# Improving a two-helix minibinder against a putative nucleotidyltransferase, one variant at a time

The target was a putative nucleotidyltransferase from Cyanophyceae, a member of a broad enzyme family that transfers nucleotide groups. The sequence used may be only one domain of it.

Target sequence: MNSYKATARRRKQSAIAQTEKRWQQAQIIAQQASNFLRQEYGEIQVILFGSSTQRDRFHLHSDIDLAIKGLPPEHFFKVVAQLQDLSPEFQVDLVQLEYCQNSLHQLILEEGKPL

The binder was a 73-residue minibinder that met the target mainly through two helices.

Starting design: MDKEKKEILKELIKEYREVIKKIKREFAKVIRKGSPGMPPSERDKYYPKQYEEFQKMLEMLNEMFDEIEEALR

Predicted structure:
């Protein structure tokens, strides 16, 4: 095998390892976000959805996608800012179940992981 | 709904999500910048006003996407 092909194989293997580590970090951060939000806002539901719910759908640039139910609307952008500060290495997205588009609501309920 | 229409709807949902994510990020950036010298208590009052503006836009976009999906079904 020439050095060109060996180098490409090593880069692919390294990307797989980096993706696995990042996926594990995403699970930890998602749970930390849910715990923080319950502590701050009480009776709310937090659901992880999107590519972060399954390892085989996750890639190095995946967002952490969170859906929330029960958050008072006046706190939404405060929470968005708090979640964006949670980890500089991830984009954290927040969707309100009460106000999201119908098909997205169904997708979250079908594929989401309650936290 | 046939298989081709289901794939078109999946792509529309993906595009909708990306547009809404970008809008949320832009609103969050504006809110975080605030006015120079704004105390924390003033920022807490500012967040609900920005949410009202976002909510109007979100409702419009949701209605538009619902109409597009209904037309495809």
């Amino acid at each position: 095998m020439n050095s060109y092909k060996a180098t490409a194989r090593r880069r692919k293997q390294s990307a797989i390892a980096q993706t696995e580590k990042r996926w594990q970090q995403a699970q930890i951060i998602a749970q930390q976000a849910s715990n923080f939000l319950r502590q701050e806002y009480g009776e709310i539901q937090v659901i992880l959805f999107g590519s972060s719910t399954q390892r085989d759908r996750f890639h190095l640039h995946s967002d952490i996608d969170l859906a929330i139910k029960g958050l008072p609307p006046e706190h939404f952008f405060k929470v968005v800012a708090q979640l964006q500060d949670l980890s500089p290495e991830f984009q954290v997205d927040l969707v309100q179940l009460e106000y999201c588009q119908n098909s997205l609501h169904q997708l979250i309920l079908e594929e989401g992981k309650p936290l | 709904m046939d298989k081709e229409k289901k794939e078109i709807l999946k792509e529309l949902i993906k595009e909708y999500r990306e547009v809404i994510k970008k809008i949320k990020r832009e609103f969050a950036k504006v809110i975080r910048k605030g006015s120079p010298g704004m105390p924390p208590s003033e920022r807490d009052k500012y967040y609900p006003k920005q949410y009202e503006e976002f909510q109007k836009m979100l409702e419009m976009l949701n209605e538009m996407f619902d109409e597009i999906e209904e037309a495809l079904r």

The site combined two kinds of surface. One was acidic, with the target's D63, D65, D85 and D93. The other was greasy, centered on the target's F76 and F77, with F49 and L104 nearby. A loop carrying the target's Y99, C100 and Q101 lay along one side. In the starting design, binder helix 1 set R17, K21, K24, R25 and R32 against the acids, while F27, I31, Y47, Y51 and F54 covered the phenylalanines.

Each variant below was built on the incumbent, the best design so far. Structures and outcomes alike were computed, not measured: every effect on binding is a call based on how a structure prediction model scored the interface.

## 1. R17H and Q55L

The R17H and Q55L form of the binder was predicted to grip the target more tightly, and it became the new incumbent. On helix 1, R17 had packed on the target's F49 and L104 and formed a salt bridge with D65. H17 kept both packing contacts but exchanged the salt bridge for a hydrogen bond to D93. On helix 2, Q55 had made only marginal contact with Q96 and Y99, whereas L55 packed on Y99. A greasy side chain probably suited that aromatic neighbor better, though the two changes were not separated.

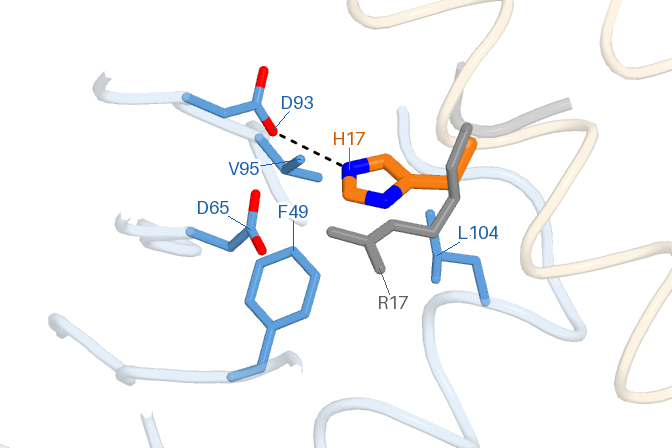
Close-up of R17H near target residues F49, D65, D93, V95 and L104, with the old side chain gray, the new one orange and the target's residues blue. Only one of the repeated predictions is pictured each time, with dashes for its possible hydrogen bonds; a bond that most other predictions lack is treated as absent in the text.

## 2. R25A and R32N

It was R25A with R32N that was evaluated, and the resulting binder was predicted to be a far looser binder of the target than the incumbent, which stayed in place. Both positions were on helix 1, where R25 had paired with the target's D63 and R32 with D85. The variant gave no reliable placement on the target, so it had no new contacts to read. Removing two positive charges that faced acids was a likely cause, but the pair could not show how much each one mattered.

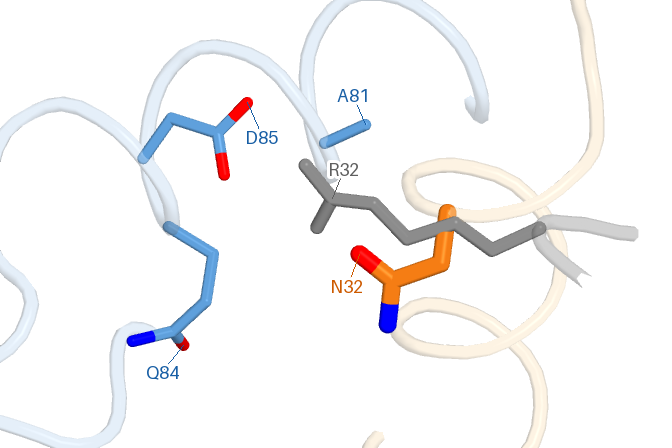
Close-up of R32N near target residues A81, Q84 and D85, with the variant laid onto the earlier design's pose.

## 3. K21W and K24E

With K21W and K24E, the binder likely ranked far below the incumbent, which was kept. K21 on helix 1 had formed salt bridges with the target's D63 and D65. One stretch along the same helix, K24 had paired with D93, hydrogen-bonded to the backbone of L94 and packed on F76. The variant could not be placed with confidence. Tryptophan carries no charge to offer the acids, and glutamate would be expected to repel D93. Either change could have done the damage.

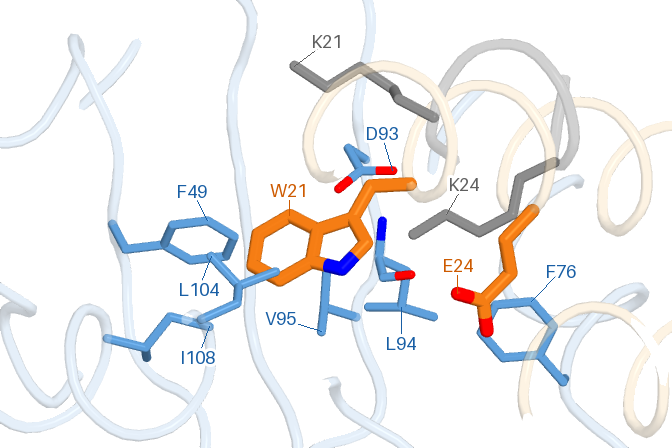
Close-up of K24E and K21W near target residues F49, F76, D93, L94, V95, L104 and I108, with the variant laid onto the earlier design's pose.

## 4. A28L and D66S

Scored: A28L and D66S. Predicted verdict: gain, and both changes were carried forward. A28, on helix 1, had made slight contact with the target's F77 and V80, while L28 packed on A81. The larger greasy side chain probably filled this nonpolar spot better. On helix 2, S66 kept the hydrogen bond to the target's Q101 that D66 had made, so the negative charge was not needed for that contact. The unchanged R32 also gained a hydrogen bond to the backbone of A81.

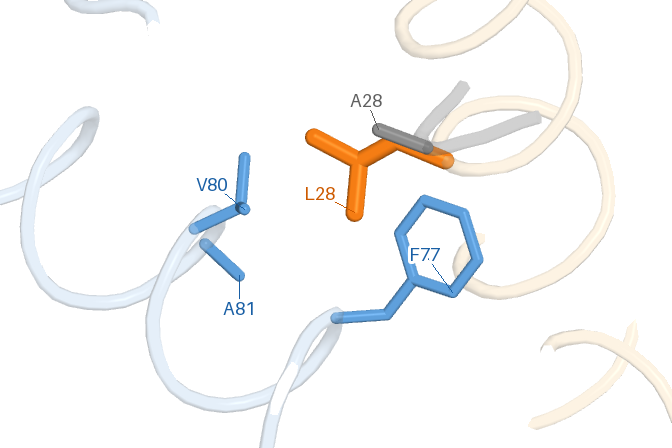
Close-up of A28L near target residues F77, V80 and A81.

## 5. P48L and L58F

The P48L and L58F form of the binder was predicted to grip the target less tightly, so the incumbent stayed. Both positions were on helix 2. P48 had only grazed the target's E74, and L48 packed on it, a weak match of a greasy side chain with an acid. L58 had packed on Y99, but F58 packed on C100 instead. Hydrogen bonds from N62 to the backbone of Y99 and from S66 to Q101 also disappeared. This lost hold on the loop probably contributed, whichever change caused it.

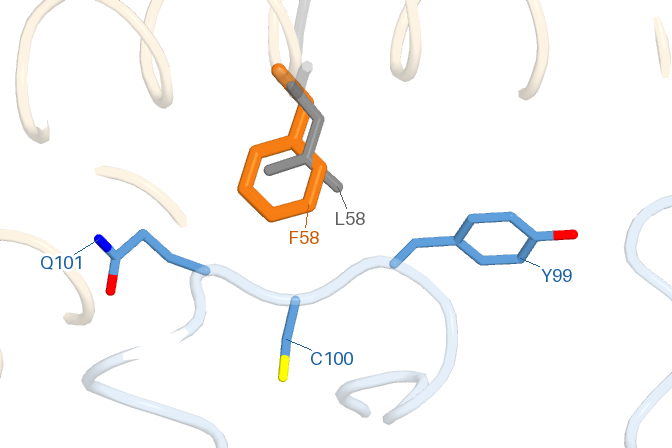
Close-up of L58F near target residues Y99, C100 and Q101.

## 6. Y51A and E69I

It was Y51A with E69I that was evaluated, and the resulting binder was predicted to be a tighter binder of the target than the incumbent, so it took over that role. On paper, much was given up. Y51 on helix 2 had packed on the target's P73, F76, F77 and Q96 and hydrogen-bonded to Q96; A51 packed only on E74. E69, near the end of that helix, had hydrogen-bonded to Q101 and S103, while I69 made only slight contact with S103. Y47 and F54 did gain packing on F77 and F76 respectively, but the contacts do not fully explain the gain.

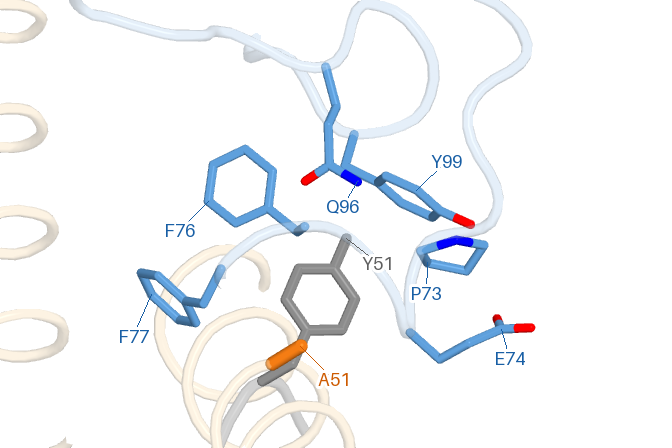
Close-up of Y51A near target residues P73, E74, F76, F77, Q96 and Y99.

## 7. K24T and P48A

With K24T and P48A, the binder likely ranked far below the incumbent, which was retained. K24 had again paired with the target's D93, bonded to the backbone of L94 and packed on F76, while P48 had packed on E74. No trustworthy placement emerged. Threonine is short and uncharged, so it could not replace the salt bridge to D93, which is the likeliest reason, although P48A was not tested apart from it.

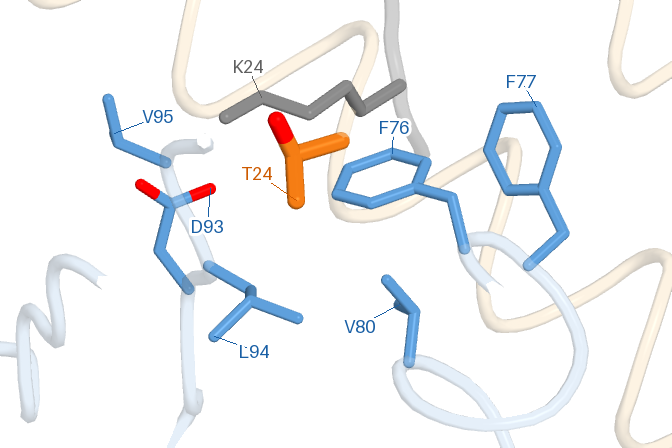
Close-up of K24T near target residues F76, F77, V80, D93, L94 and V95, with the variant laid onto the earlier design's pose.

## 8. F54W and F65P

Scored: F54W and F65P. Predicted verdict: loss, and the incumbent stayed. Both positions were on helix 2. W54 still packed on the target's F76 and F77, just as F54 had. F65 had packed on Q101, but P65 scarcely reached it. Proline fits poorly within a helix, so F65P was the more suspect change, though this pairing could not prove it.

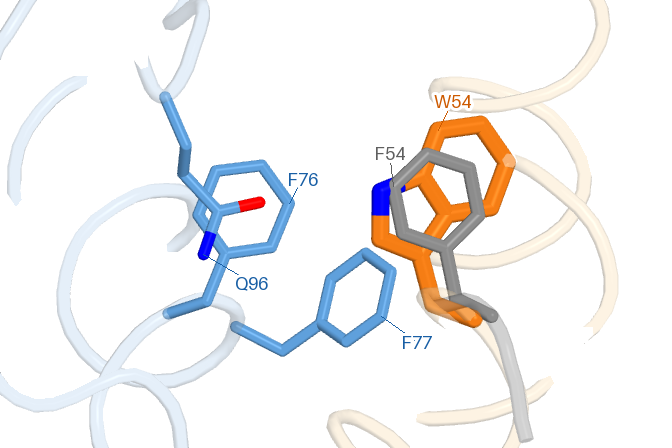
Close-up of F54W near target residues F76, F77 and Q96.

## 9. L9K and K10R

The L9K and K10R form of the binder was predicted to grip the target about as tightly, so the incumbent was kept. Both changes were on helix 1. Position 9 had no steady contact with the target before or after. K10 had packed on the target's L107 and paired with E111; R10 kept the salt bridge but lost the packing and came near the like-charged R57. Keeping the positive charge opposite E111 probably helped to preserve binding.

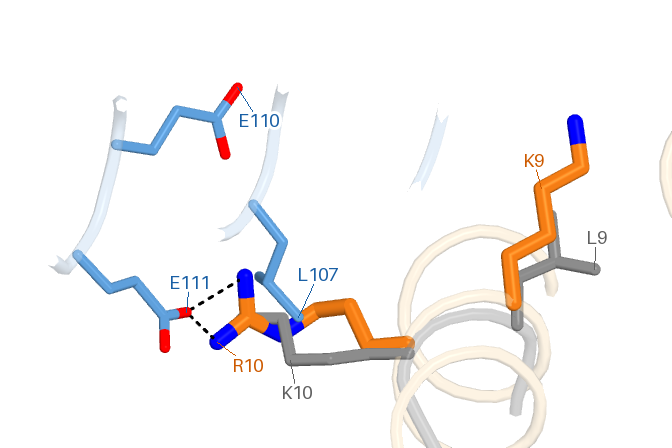
Close-up of K10R and L9K near target residues L107, E110 and E111.

## 10. R32K and D44Q

It was R32K with D44Q that was evaluated, and the resulting binder was predicted to be about as tight a binder of the target as the incumbent, which stayed. On helix 1, R32 had packed on the target's A81, bonded to its backbone and formed a salt bridge with D85. K32 only brushed A81. D44 and Q44, on helix 2, made no steady contact. Lysine kept the positive charge, which may have been enough here even without a defined salt bridge.

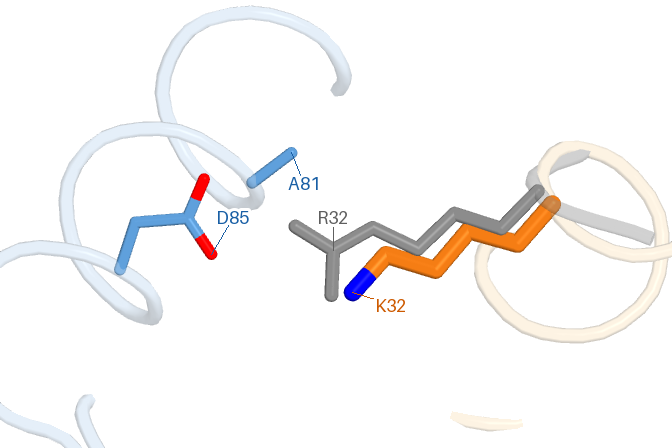
Close-up of R32K near target residues A81 and D85.

## 11. E4A and Y47F

With E4A and Y47F, the binder likely ranked alongside the incumbent, which was not replaced. E4, on helix 1, had no steady contact to lose. Y47, on helix 2, had packed on the target's F77 and K78, and F47 kept only the K78 contact. Phenylalanine differs from tyrosine by a single hydroxyl, so the aromatic ring was probably the part that counted.

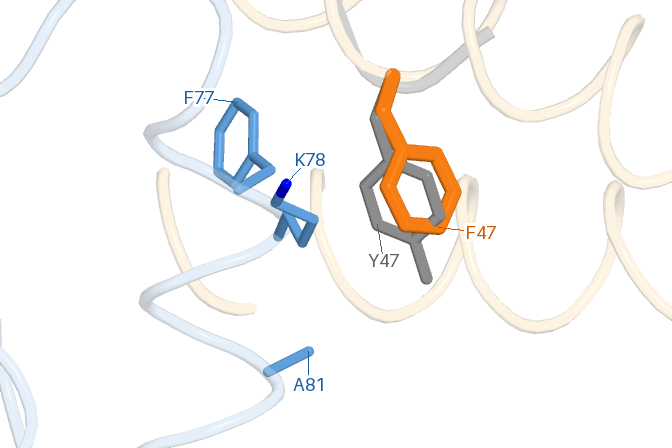
Close-up of Y47F near target residues F77, K78 and A81.

## 12. K24T and R25N

Scored: K24T and R25N. Predicted verdict: large loss, and the incumbent stayed. These helix 1 neighbors had supplied salt bridges to the target's D93 and D63, and R25 had also hydrogen-bonded to Q91. The variant had no dependable placement. Two positive charges facing acids were lost together, which probably hurt. K24T had now failed with two different partners, which made K24 look important without quite isolating it.

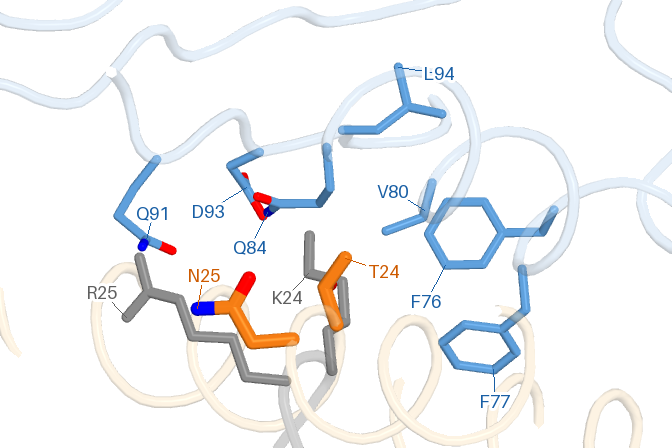
Close-up of K24T and R25N near target residues F76, F77, V80, Q84, Q91, D93 and L94, with the variant laid onto the earlier design's pose.

## 13. Y16Q and L28Y

The Y16Q and L28Y form of the binder was predicted to grip the target far less tightly, leaving the incumbent in place. Both changes were on helix 1. Y16 had packed on the target's Q101, which Q16 hardly met. L28 had packed on A81, while Y28 turned to F77 and V80. The whole binder shifted, and K24 lost its packing on F76. New salt bridges from K10 to E110 and K14 to E111 did not compensate. The bulkier, more polar tyrosine may have disturbed the fit at position 28, but Y16Q remained an equal suspect.

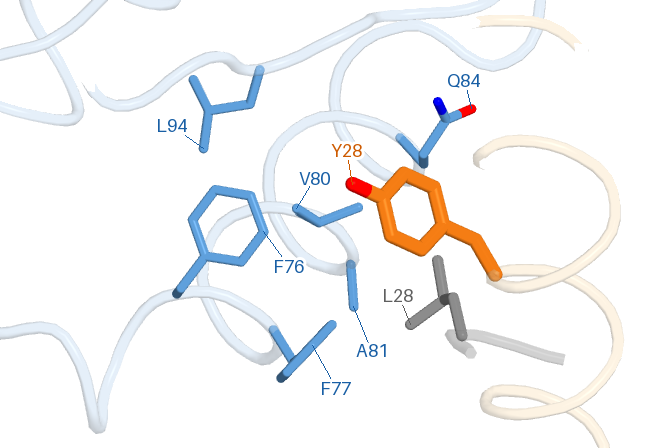
Close-up of L28Y near target residues F76, F77, V80, A81, Q84 and L94.

## 14. K14Y and F65E

It was K14Y with F65E that was evaluated, and the resulting binder was predicted to be a far looser binder of the target than the incumbent, which remained. K14, on helix 1, had packed on the target's L107 despite sitting near the like-charged R57; Y14 packed on F49 and L107. On helix 2, E65 still packed on Q101 as F65 had. Elsewhere, R25 lost its salt bridge with D63 and S66 its hydrogen bond to Q101. Replacing a greasy aromatic with an acid at position 65 was a plausible cause, but not an isolated one.

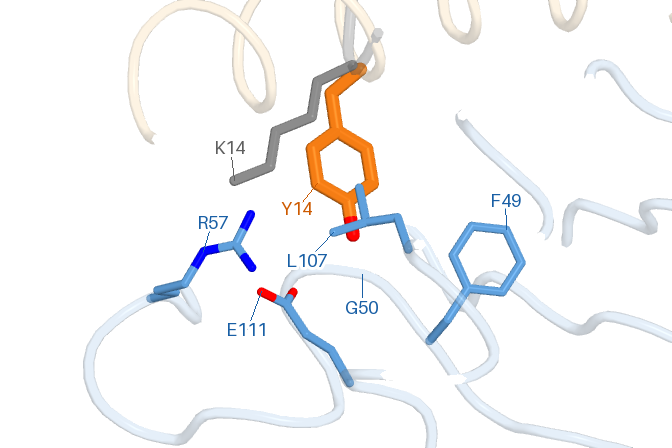
Close-up of K14Y near target residues F49, G50, R57, L107 and E111.

## 15. L55M and L58Y

With L55M and L58Y, the binder likely ranked alongside the incumbent, which was kept. Both helix 2 positions still packed on the target's Y99, and Y58 also reached C100. Holding on to Y99 probably mattered more than the exact side chain: F58, which had come with a predicted loss, had let go of it.

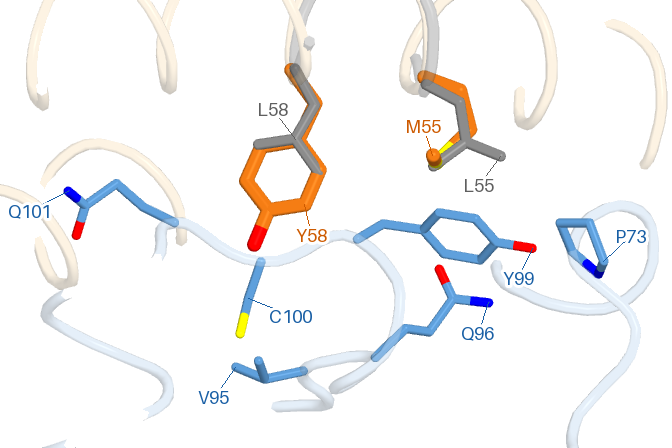
Close-up of L58Y and L55M near target residues P73, V95, Q96, Y99, C100 and Q101.

## 16. R25H and R73Q

Scored: R25H and R73Q. Predicted verdict: neutral, so the incumbent stood. On helix 1, R25 had paired with the target's D63 and bonded to Q91, while H25 only skimmed Q91. R73, at the binder's tail, had barely met S103, and Q73 met nothing steadily. The salt bridge from position 25 was therefore probably dispensable while the neighboring lysines remained.

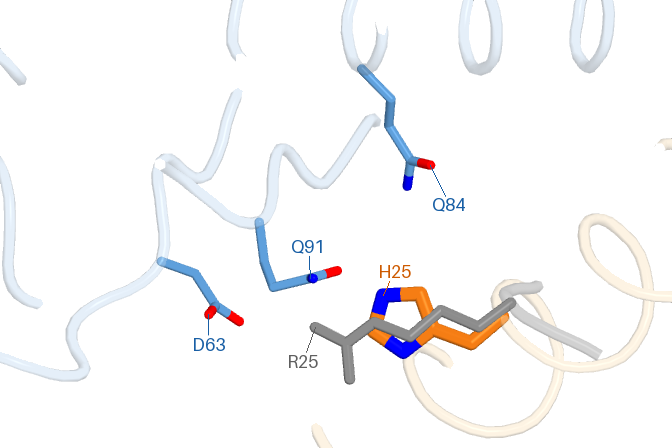
Close-up of R25H near target residues D63, Q84 and Q91.

## The final design

The best design was the incumbent set by Y51A and E69I, which also carried R17H, Q55L, A28L and D66S. It was predicted to bind far more tightly than the starting design, with a confidently modelled interface.

Final design: MDKEKKEILKELIKEYHEVIKKIKREFLKVIRKGSPGMPPSERDKYYPKQAEEFLKMLEMLNEMFSEIIEALR

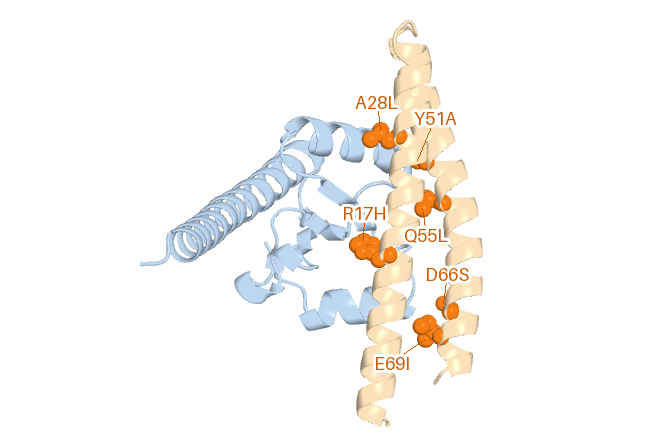
The whole final complex, with the target pale blue, the binder pale orange and the side chains that differ from the start shown as orange spheres.

## What this target wants from a binder

The predictions favor a helix 1 that presents positive charge to the target's acids. K24 is the clearest case: every variant that replaced it, with glutamate or twice with threonine, was predicted to be far worse, though always alongside another change. K21 faces D63 and D65 and is best kept basic, on thinner evidence. Positions 25 and 32 are more forgiving, since R25H and R32K were each part of a neutral pair, but losing both arginines at once came with a large predicted loss. At position 17, histidine can serve in place of arginine.

Greasy side chains belong around these charges. Leucine is favored at position 28, where tyrosine came with a large loss, and an aromatic ring at 47 and 54 keeps the target's F76 and F77 covered. Position 51 can be as small as alanine. Along the loop, 55 and 58 should hold Y99, which leucine does at both; methionine and tyrosine, respectively, also did so without a predicted cost. Keep Y16 and F65 as aromatics for Q101, and serine at 66 to bond with it.

What to avoid is uncharged or acidic replacements at K24, proline or glutamate at 65, and changes that loosen the hold on Y99. Several of these warnings rest on paired changes, so testing each one singly would be the natural next step.